The target was the small subunit of exodeoxyribonuclease 7, an enzyme that degrades single-stranded DNA, from the Parcubacteria group. Its site was a largely helical surface that also took in a short stretch of loop, and the binder was a 68-residue minibinder.

Target sequence: MAKKTTFAEQFSELETITEWFETADVDLDEGLKKFERGLELAKALKQKLADVENTVVTLKKKFAALEETDEAPDEASSQETT

Starting binder: SEEEERRLIRIARRRVSEAARRSRLSEIEAMRLFLIALGVIIRLLKSGASAEEARRRMDEAVEREARQ

The predicted pose of the binder on its target:
């Protein structure tokens, strides 16, 4: 069982951090730590999304170069998963 | 005070939501912006700044960061 942090786990932790700030009694020292952790998560998540987007662009260029051979118009129904 | 901190956090969330809509930020980018706003507030309050100064600096940071 490899310890691997998924997109969903990182997004959930980020949501938890933002909700913590919305509860009462923000301790400033704990708040500093949580905001820094949250920024690390947001940066990692943004990087993961950029990697997926880059792959999609590359694949679209490859299929465009092959032209209309068996190109499926169904890519409109296929959304990027977040 | 505790109530003052809660008010600042609500103001920060509203400012971030407005900026995110205007700049069409993704959900993750909007959360990042919110965390930046909170970081400004926390650092200023720890340094002894007034709530009004913290809010003003937070507003400036949100606008600057949303433009990037």

All the structures and binding effects described here were predicted by computation, and none was measured. Each trial was compared with the parent sequence, meaning the best design up to that point.

As for the first trial, R13K in binder helix 1, the design ended up with worse predicted binding. The replacement kept the positive charge but exchanged a broad guanidinium group for a compact amine. Neither version could be placed reliably on the target, so no contacts explained the difference.

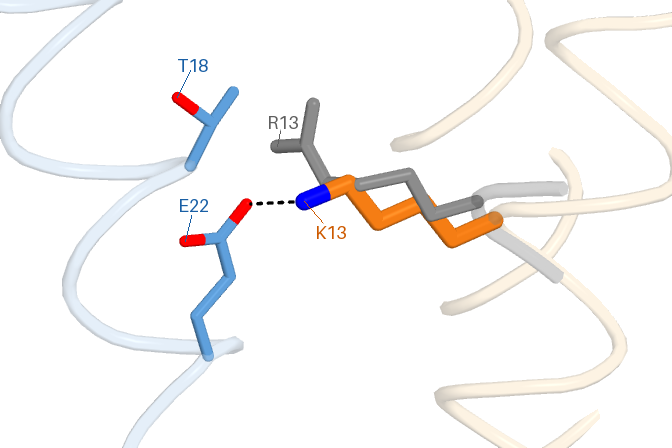
R13K is shown near target Thr18 and Glu22, with the old side chain in gray, the new one in orange and target residues in blue. Here and below, any dashes link polar atoms that lie close in one sampled model; the text follows the consensus of the predictions, so the two can differ.

The second trial, R32E in binder helix 2, seemed to help predicted binding greatly. The binder now took up a well-defined position, with its Glu32 lying against target Ala42 and Lys46 and forming a salt bridge to that lysine. An arginine here would have faced a like charge, so the reversal probably turned repulsion into attraction. This variant became the parent sequence.

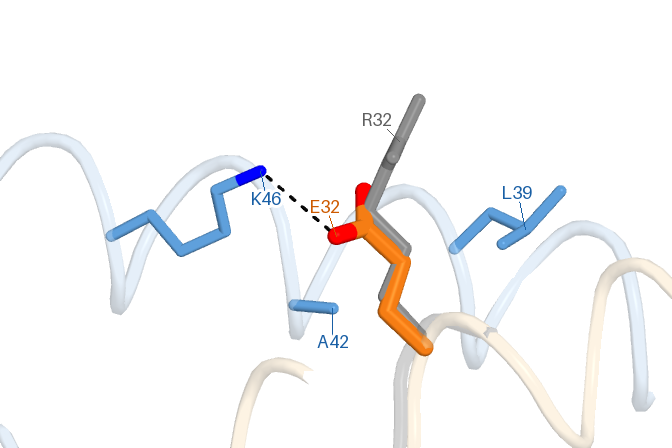
R32E is shown with target Leu39, Ala42 and Lys46.

The effect of E27L/M31L on computed binding was strongly negative. In the parent sequence, both helix 2 residues touched target Phe11, and binder Met31 also reached target Leu14 and Thr18. Binder Glu27 sat near the like charge of target Glu15, but despite its removal the variant had no dependable placement. A branched leucine may have fitted less well than the flexible methionine, although either replacement could have been responsible.

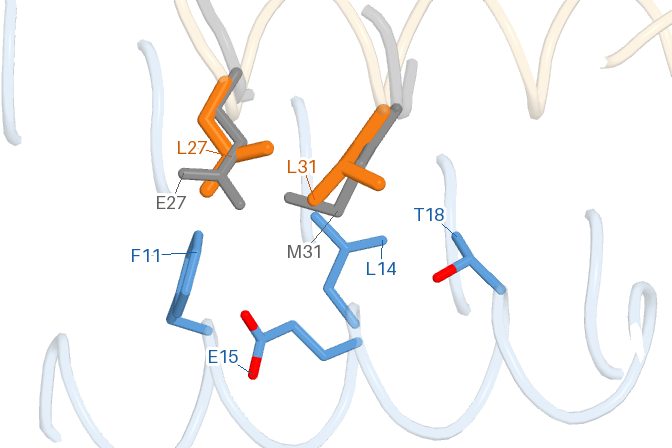
E27L/M31L is shown with target Phe11, Leu14, Glu15 and Thr18.

With G39L, the binder was predicted to grip the target far less well. Gly39 in helix 2 had only grazed target Phe35, whereas leucine pressed against the ring. New contacts appeared elsewhere, including binder Ile28 with target Leu49, but the salt bridge from binder Arg6 to target Asp25 disappeared, and binder Ile9 and Ile42 left target Val26 and Gly31, respectively. The added bulk probably shifted a helix that glycine had allowed to sit close.

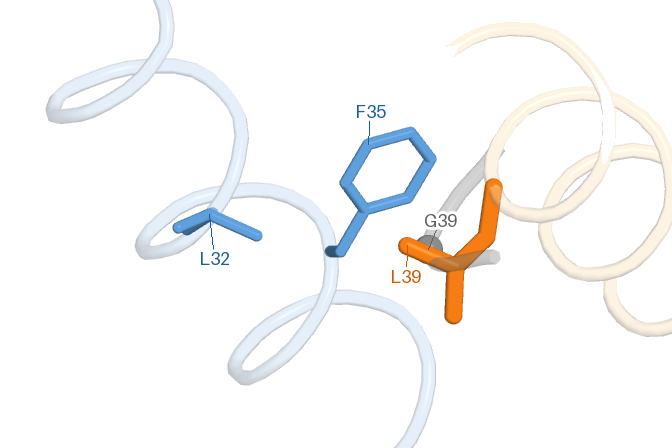
G39L is shown with target Leu32 and Phe35.

The call for I9F/R13Q was that modelled binding went sharply down. These helix 1 positions had supplied a hydrophobic contact, from binder Ile9 to target Val26, and a salt bridge, from binder Arg13 to target Glu22. The variant lacked a clear binding orientation. Neutral glutamine could not have kept the ion pair, but this trial did not separate that loss from the effect of the larger ring.

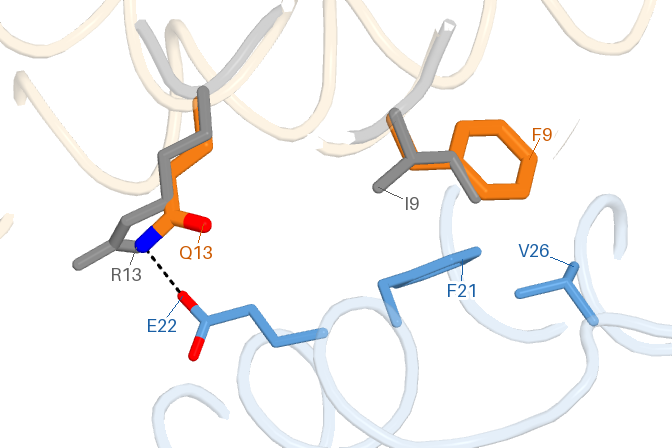
I9F/R13Q is shown with target Phe21, Glu22 and Val26.

As for L38V/R43L, both in helix 2, the binder came out worse in the prediction. Its Val38 still met target Phe21, as leucine had, while position 43 exchanged target Phe35 for Leu32. Binder Ile42 moved from target Leu32 to Val26, binder Ile9 lost that valine, and binder Leu35 lost target Phe35. The packing had rearranged broadly, and neither replacement could be singled out from this result.

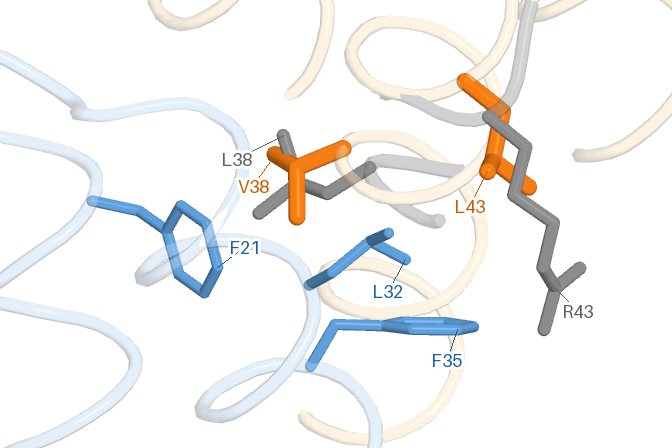
L38V/R43L is shown with target Phe21, Leu32 and Phe35.

R13M seemed to hurt predicted binding badly. Methionine preserved much of arginine's length but offered no charge to target Glu22, and the binder could no longer be positioned with confidence. A long, flexible side chain was apparently insufficient at this point on helix 1.

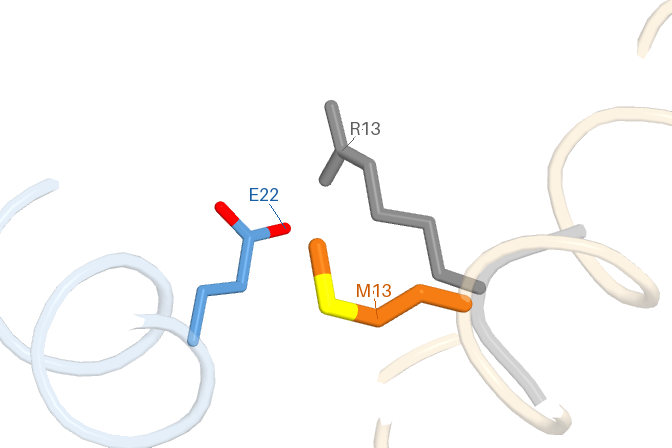
R13M is shown near target Glu22, with the variant laid onto the pose of the parent sequence.

The computed effect of I9V/K46H was also strongly negative. The shorter binder Val9 touched target Phe21 instead of Val26. In helix 2, binder His46 kept the lysine's packing against target Leu28 and Leu32, but made a hydrogen bond to target Asp29 where there had been a salt bridge. Weaker charge pairing and altered helix 1 packing were both plausible causes.

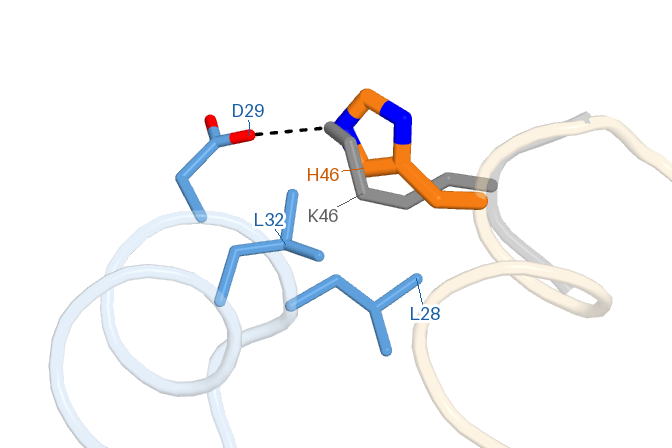
K46H is shown with target Leu28, Asp29 and Leu32.

With R13N, the binder's modelled grip was far weaker, and its placement became uncertain. Asparagine, short and neutral, could not reproduce the salt bridge to target Glu22. Since even lysine had fared worse in the starting binder, position 13 appeared to depend on arginine's reach or hydrogen-bonding geometry as well as its charge.

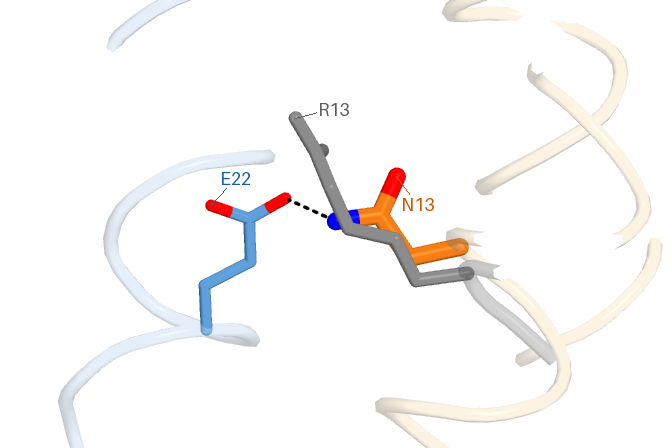
R13N is shown with target Glu22.

For L38V alone, the call was that predicted binding went up. Valine retained the contact with target Phe21, and binder Phe34, a helical turn away, now reached the same ring. Trimming the side chain probably made room for the aromatic residues to meet. The result also implicated R43L, alone or through its combination with valine, in the earlier loss. L38V joined R32E in the parent sequence.

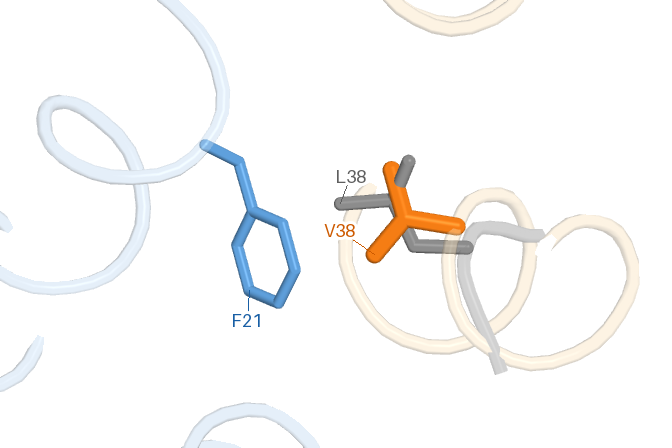
L38V is shown with target Phe21.

As for I42H/K46L, the design ended up with much poorer computed binding. Binder Ile42 had nestled among target Phe21, Leu28, Gly31 and Leu32, and the more polar histidine kept only the leucines. Binder Leu46 merely brushed target Leu28, giving up the lysine's packing and its salt bridge to target Asp29. Farther away, binder Ile9 lost target Val26 and binder Ile28 lost target Lys46. Both replacements removed interactions, so their shares of the damage remained unknown.

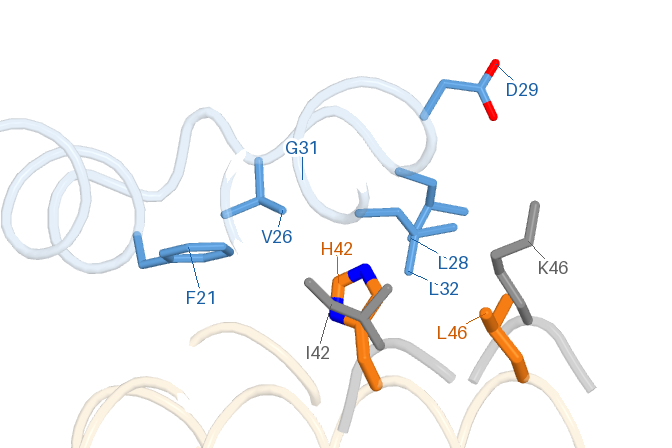
I42H/K46L is shown with target Phe21, Val26, Leu28, Asp29, Gly31 and Leu32.

The effect of I9F by itself on predicted binding was about neutral. Phenylalanine covered target Phe21 and Val26, as isoleucine did in this parent sequence, and binder Leu45 gained a contact with target Leu28 without evident benefit. Tolerance of the ring suggested that R13Q had caused the earlier loss with I9F/R13Q, although the background now differed. Binder Ile9 was retained.

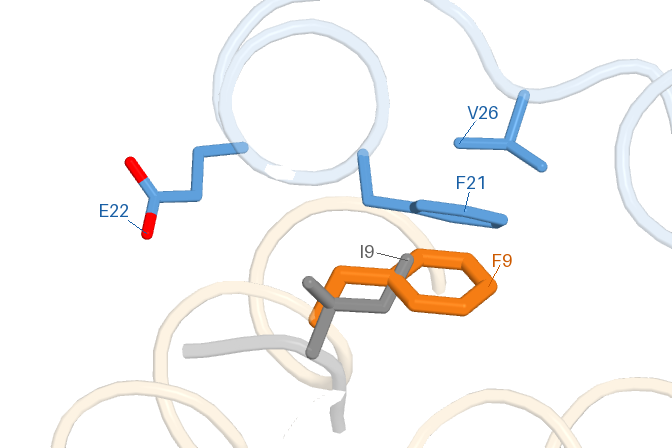
I9F is shown with target Phe21, Glu22 and Val26.

With E2S/E5I, near the start of helix 1, the binder was predicted to grip the target better. Its Glu2 had been close to the like charge of target Asp25, which the neutral serine only skimmed. Binder Glu5 had made glancing contact with target Val26 and Leu28, whereas isoleucine packed against both, and binder Leu45 also picked up target Leu28. Reduced repulsion and better hydrophobic coverage could each have contributed. Both replacements were carried into the parent sequence.

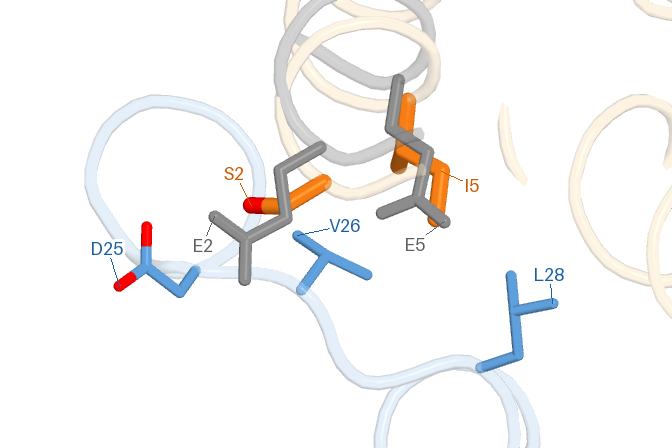
E2S/E5I is shown with target Asp25, Val26 and Leu28.

The call for E32W was a fall in modelled binding. Tryptophan still rested on target Ala42 but lost both the packing and the salt bridge with target Lys46. Binder Ile28 also left that lysine, and binder Leu35 left target Phe21. A large aromatic surface was apparently no substitute for the complementary charge.

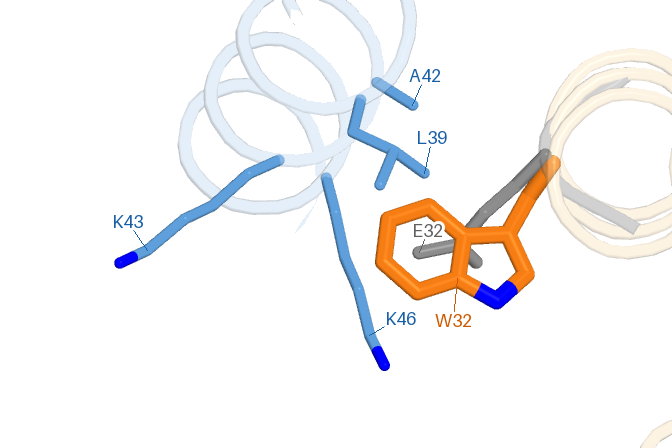
E32W is shown with target Leu39, Ala42, Lys43 and Lys46.

As for E32R/K46A, the binder was expected to bind worse. Its Arg32 stayed against target Ala42 but put a positive charge near target Lys46. The binder's own Lys46, cut back to alanine, lost its hold on target Asp29 and Leu32 and scarcely reached target Leu28. Charge pairing thus suffered at well-separated points on helix 2, and either loss may have mattered.

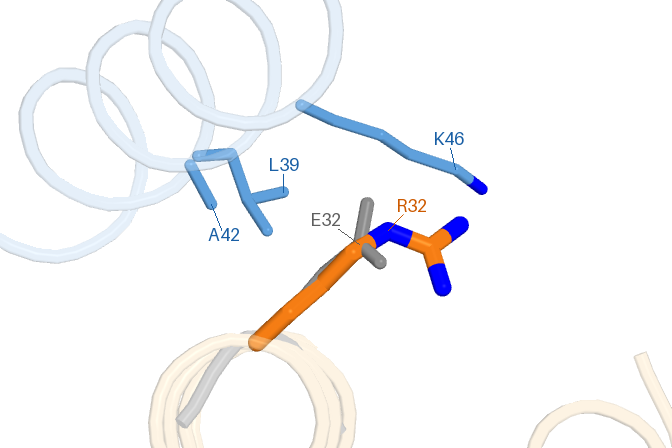
E32R is shown with target Leu39, Ala42 and Lys46.

E32R/R43A likewise seemed to hurt computed binding. Binder Arg32 again kept target Ala42 without the salt bridge, and binder Ile28 lost its contact with target Lys46. Binder Ala43 made no consistent contact where arginine had lain against target Phe35. Because arginine at position 32 was already disfavored, the trial said little about the cost of the alanine.

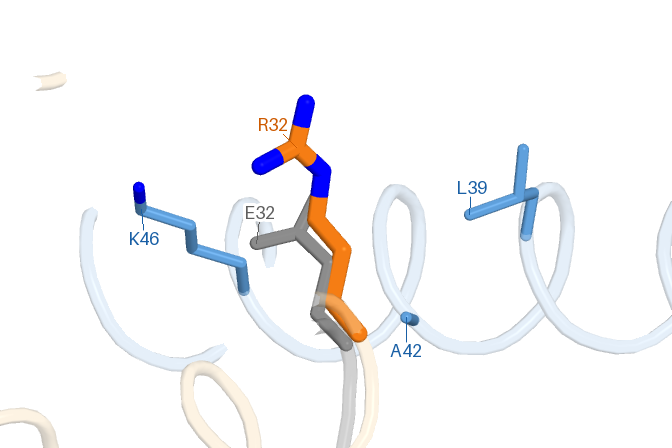
E32R is shown beside target Leu39, Ala42 and Lys46.

The predicted effect of F34V/L35F, in the middle of helix 2, was strongly negative. Binder Phe34 had spanned target Thr18, Phe21 and Glu22, and valine held none of them. The new binder Phe35 kept leucine's contacts with target Phe21, Gly38 and Leu39 and added Leu14 and Ile17. Binder Arg6 gained a hydrogen bond to the backbone of target Ala24, but binder Glu27 and Ile28 lost target Phe11 and Phe7, respectively. Moving the ring along by one residue may have left a gap while levering the start of the helix away.

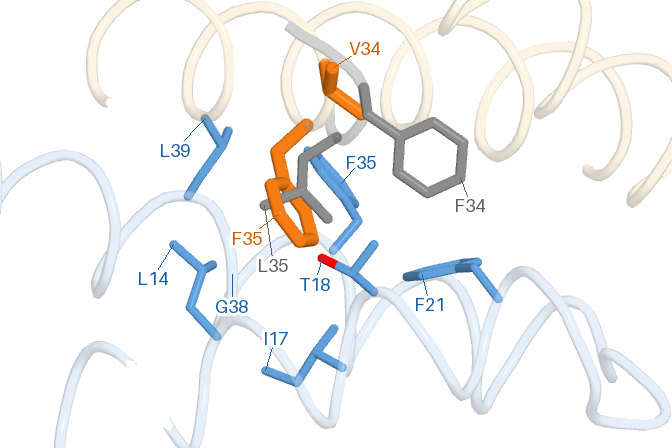
F34V/L35F is shown with target Leu14, Ile17, Thr18, Phe21, Phe35, Gly38 and Leu39.

With M31K/G39W, the modelled grip was far worse. Binder Lys31 kept methionine's contacts with target Phe11, Leu14, Glu15 and Thr18 and added a salt bridge to the glutamate, while binder Trp39 lay against target Phe35. However, binder Leu35 lost target Leu39, and binder Leu45 lost target Leu28. Crowding at position 39 would have been consistent with G39L, though placing a charge among hydrophobic residues may also have been costly.

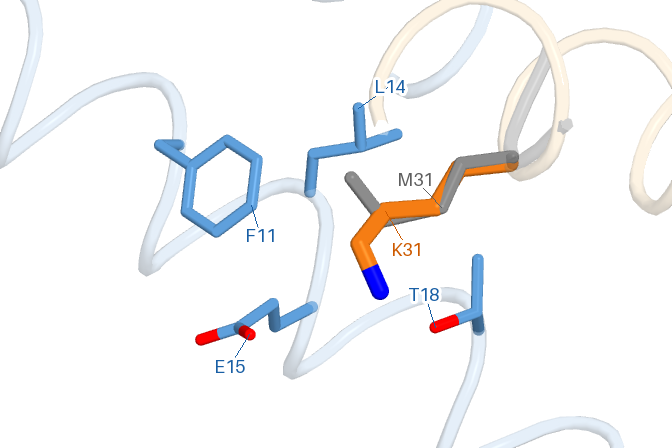
M31K is shown with target Phe11, Leu14, Glu15 and Thr18.

The best design overall carried E2S/E5I/R32E/L38V. Its predicted binding was far better than that of the starting binder, and its interface was modelled with confidence.

Final binder: SSEEIRRLIRIARRRVSEAARRSRLSEIEAMELFLIAVGVIIRLLKSGASAEEARRRMDEAVEREARQ

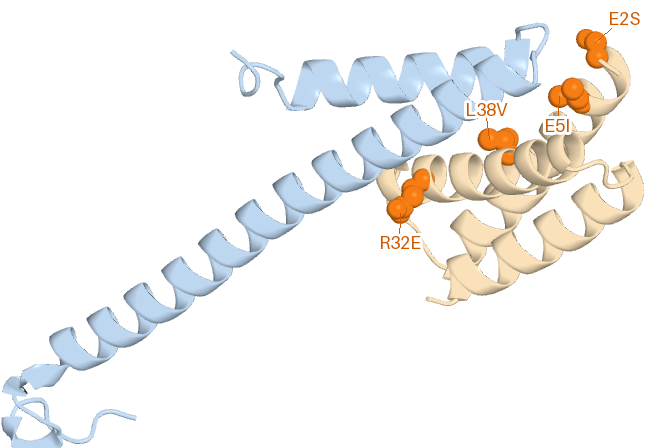
The whole final complex is shown with the target in pale blue, the binder in pale orange and the side chains that differ from the start as orange spheres.

Taken together, the predictions favored a binder whose second helix laid a closely fitted hydrophobic face along the target. Binder Ile28 and Met31 covered the region around target Phe11, while binder Phe34, Leu35, Val38 and Ile42 gathered around target Phe21. Small residues mattered within that face: valine did better than leucine at position 38, and glycine did far better than leucine at position 39, opposite target Phe35. On helix 1, hydrophobic residues at positions 5 and 9 covered target Val26, with either isoleucine or phenylalanine accepted at 9.

Around this core, the predictions favored complementary charges. The clearest cases were binder Glu32 facing target Lys46 and binder Arg13 facing target Glu22. The best design also paired binder Arg6 with target Asp25 and binder Lys46 with target Asp29, rested binder Arg43 on target Phe35, and kept position 2 neutral, although none of these was tested alone. The changes to avoid, by these predictions, were replacing binder Arg13, removing the acid at 32 and adding bulk at 39, along with paired replacements that disturbed the packing of helix 2, even when they brought new contacts of their own.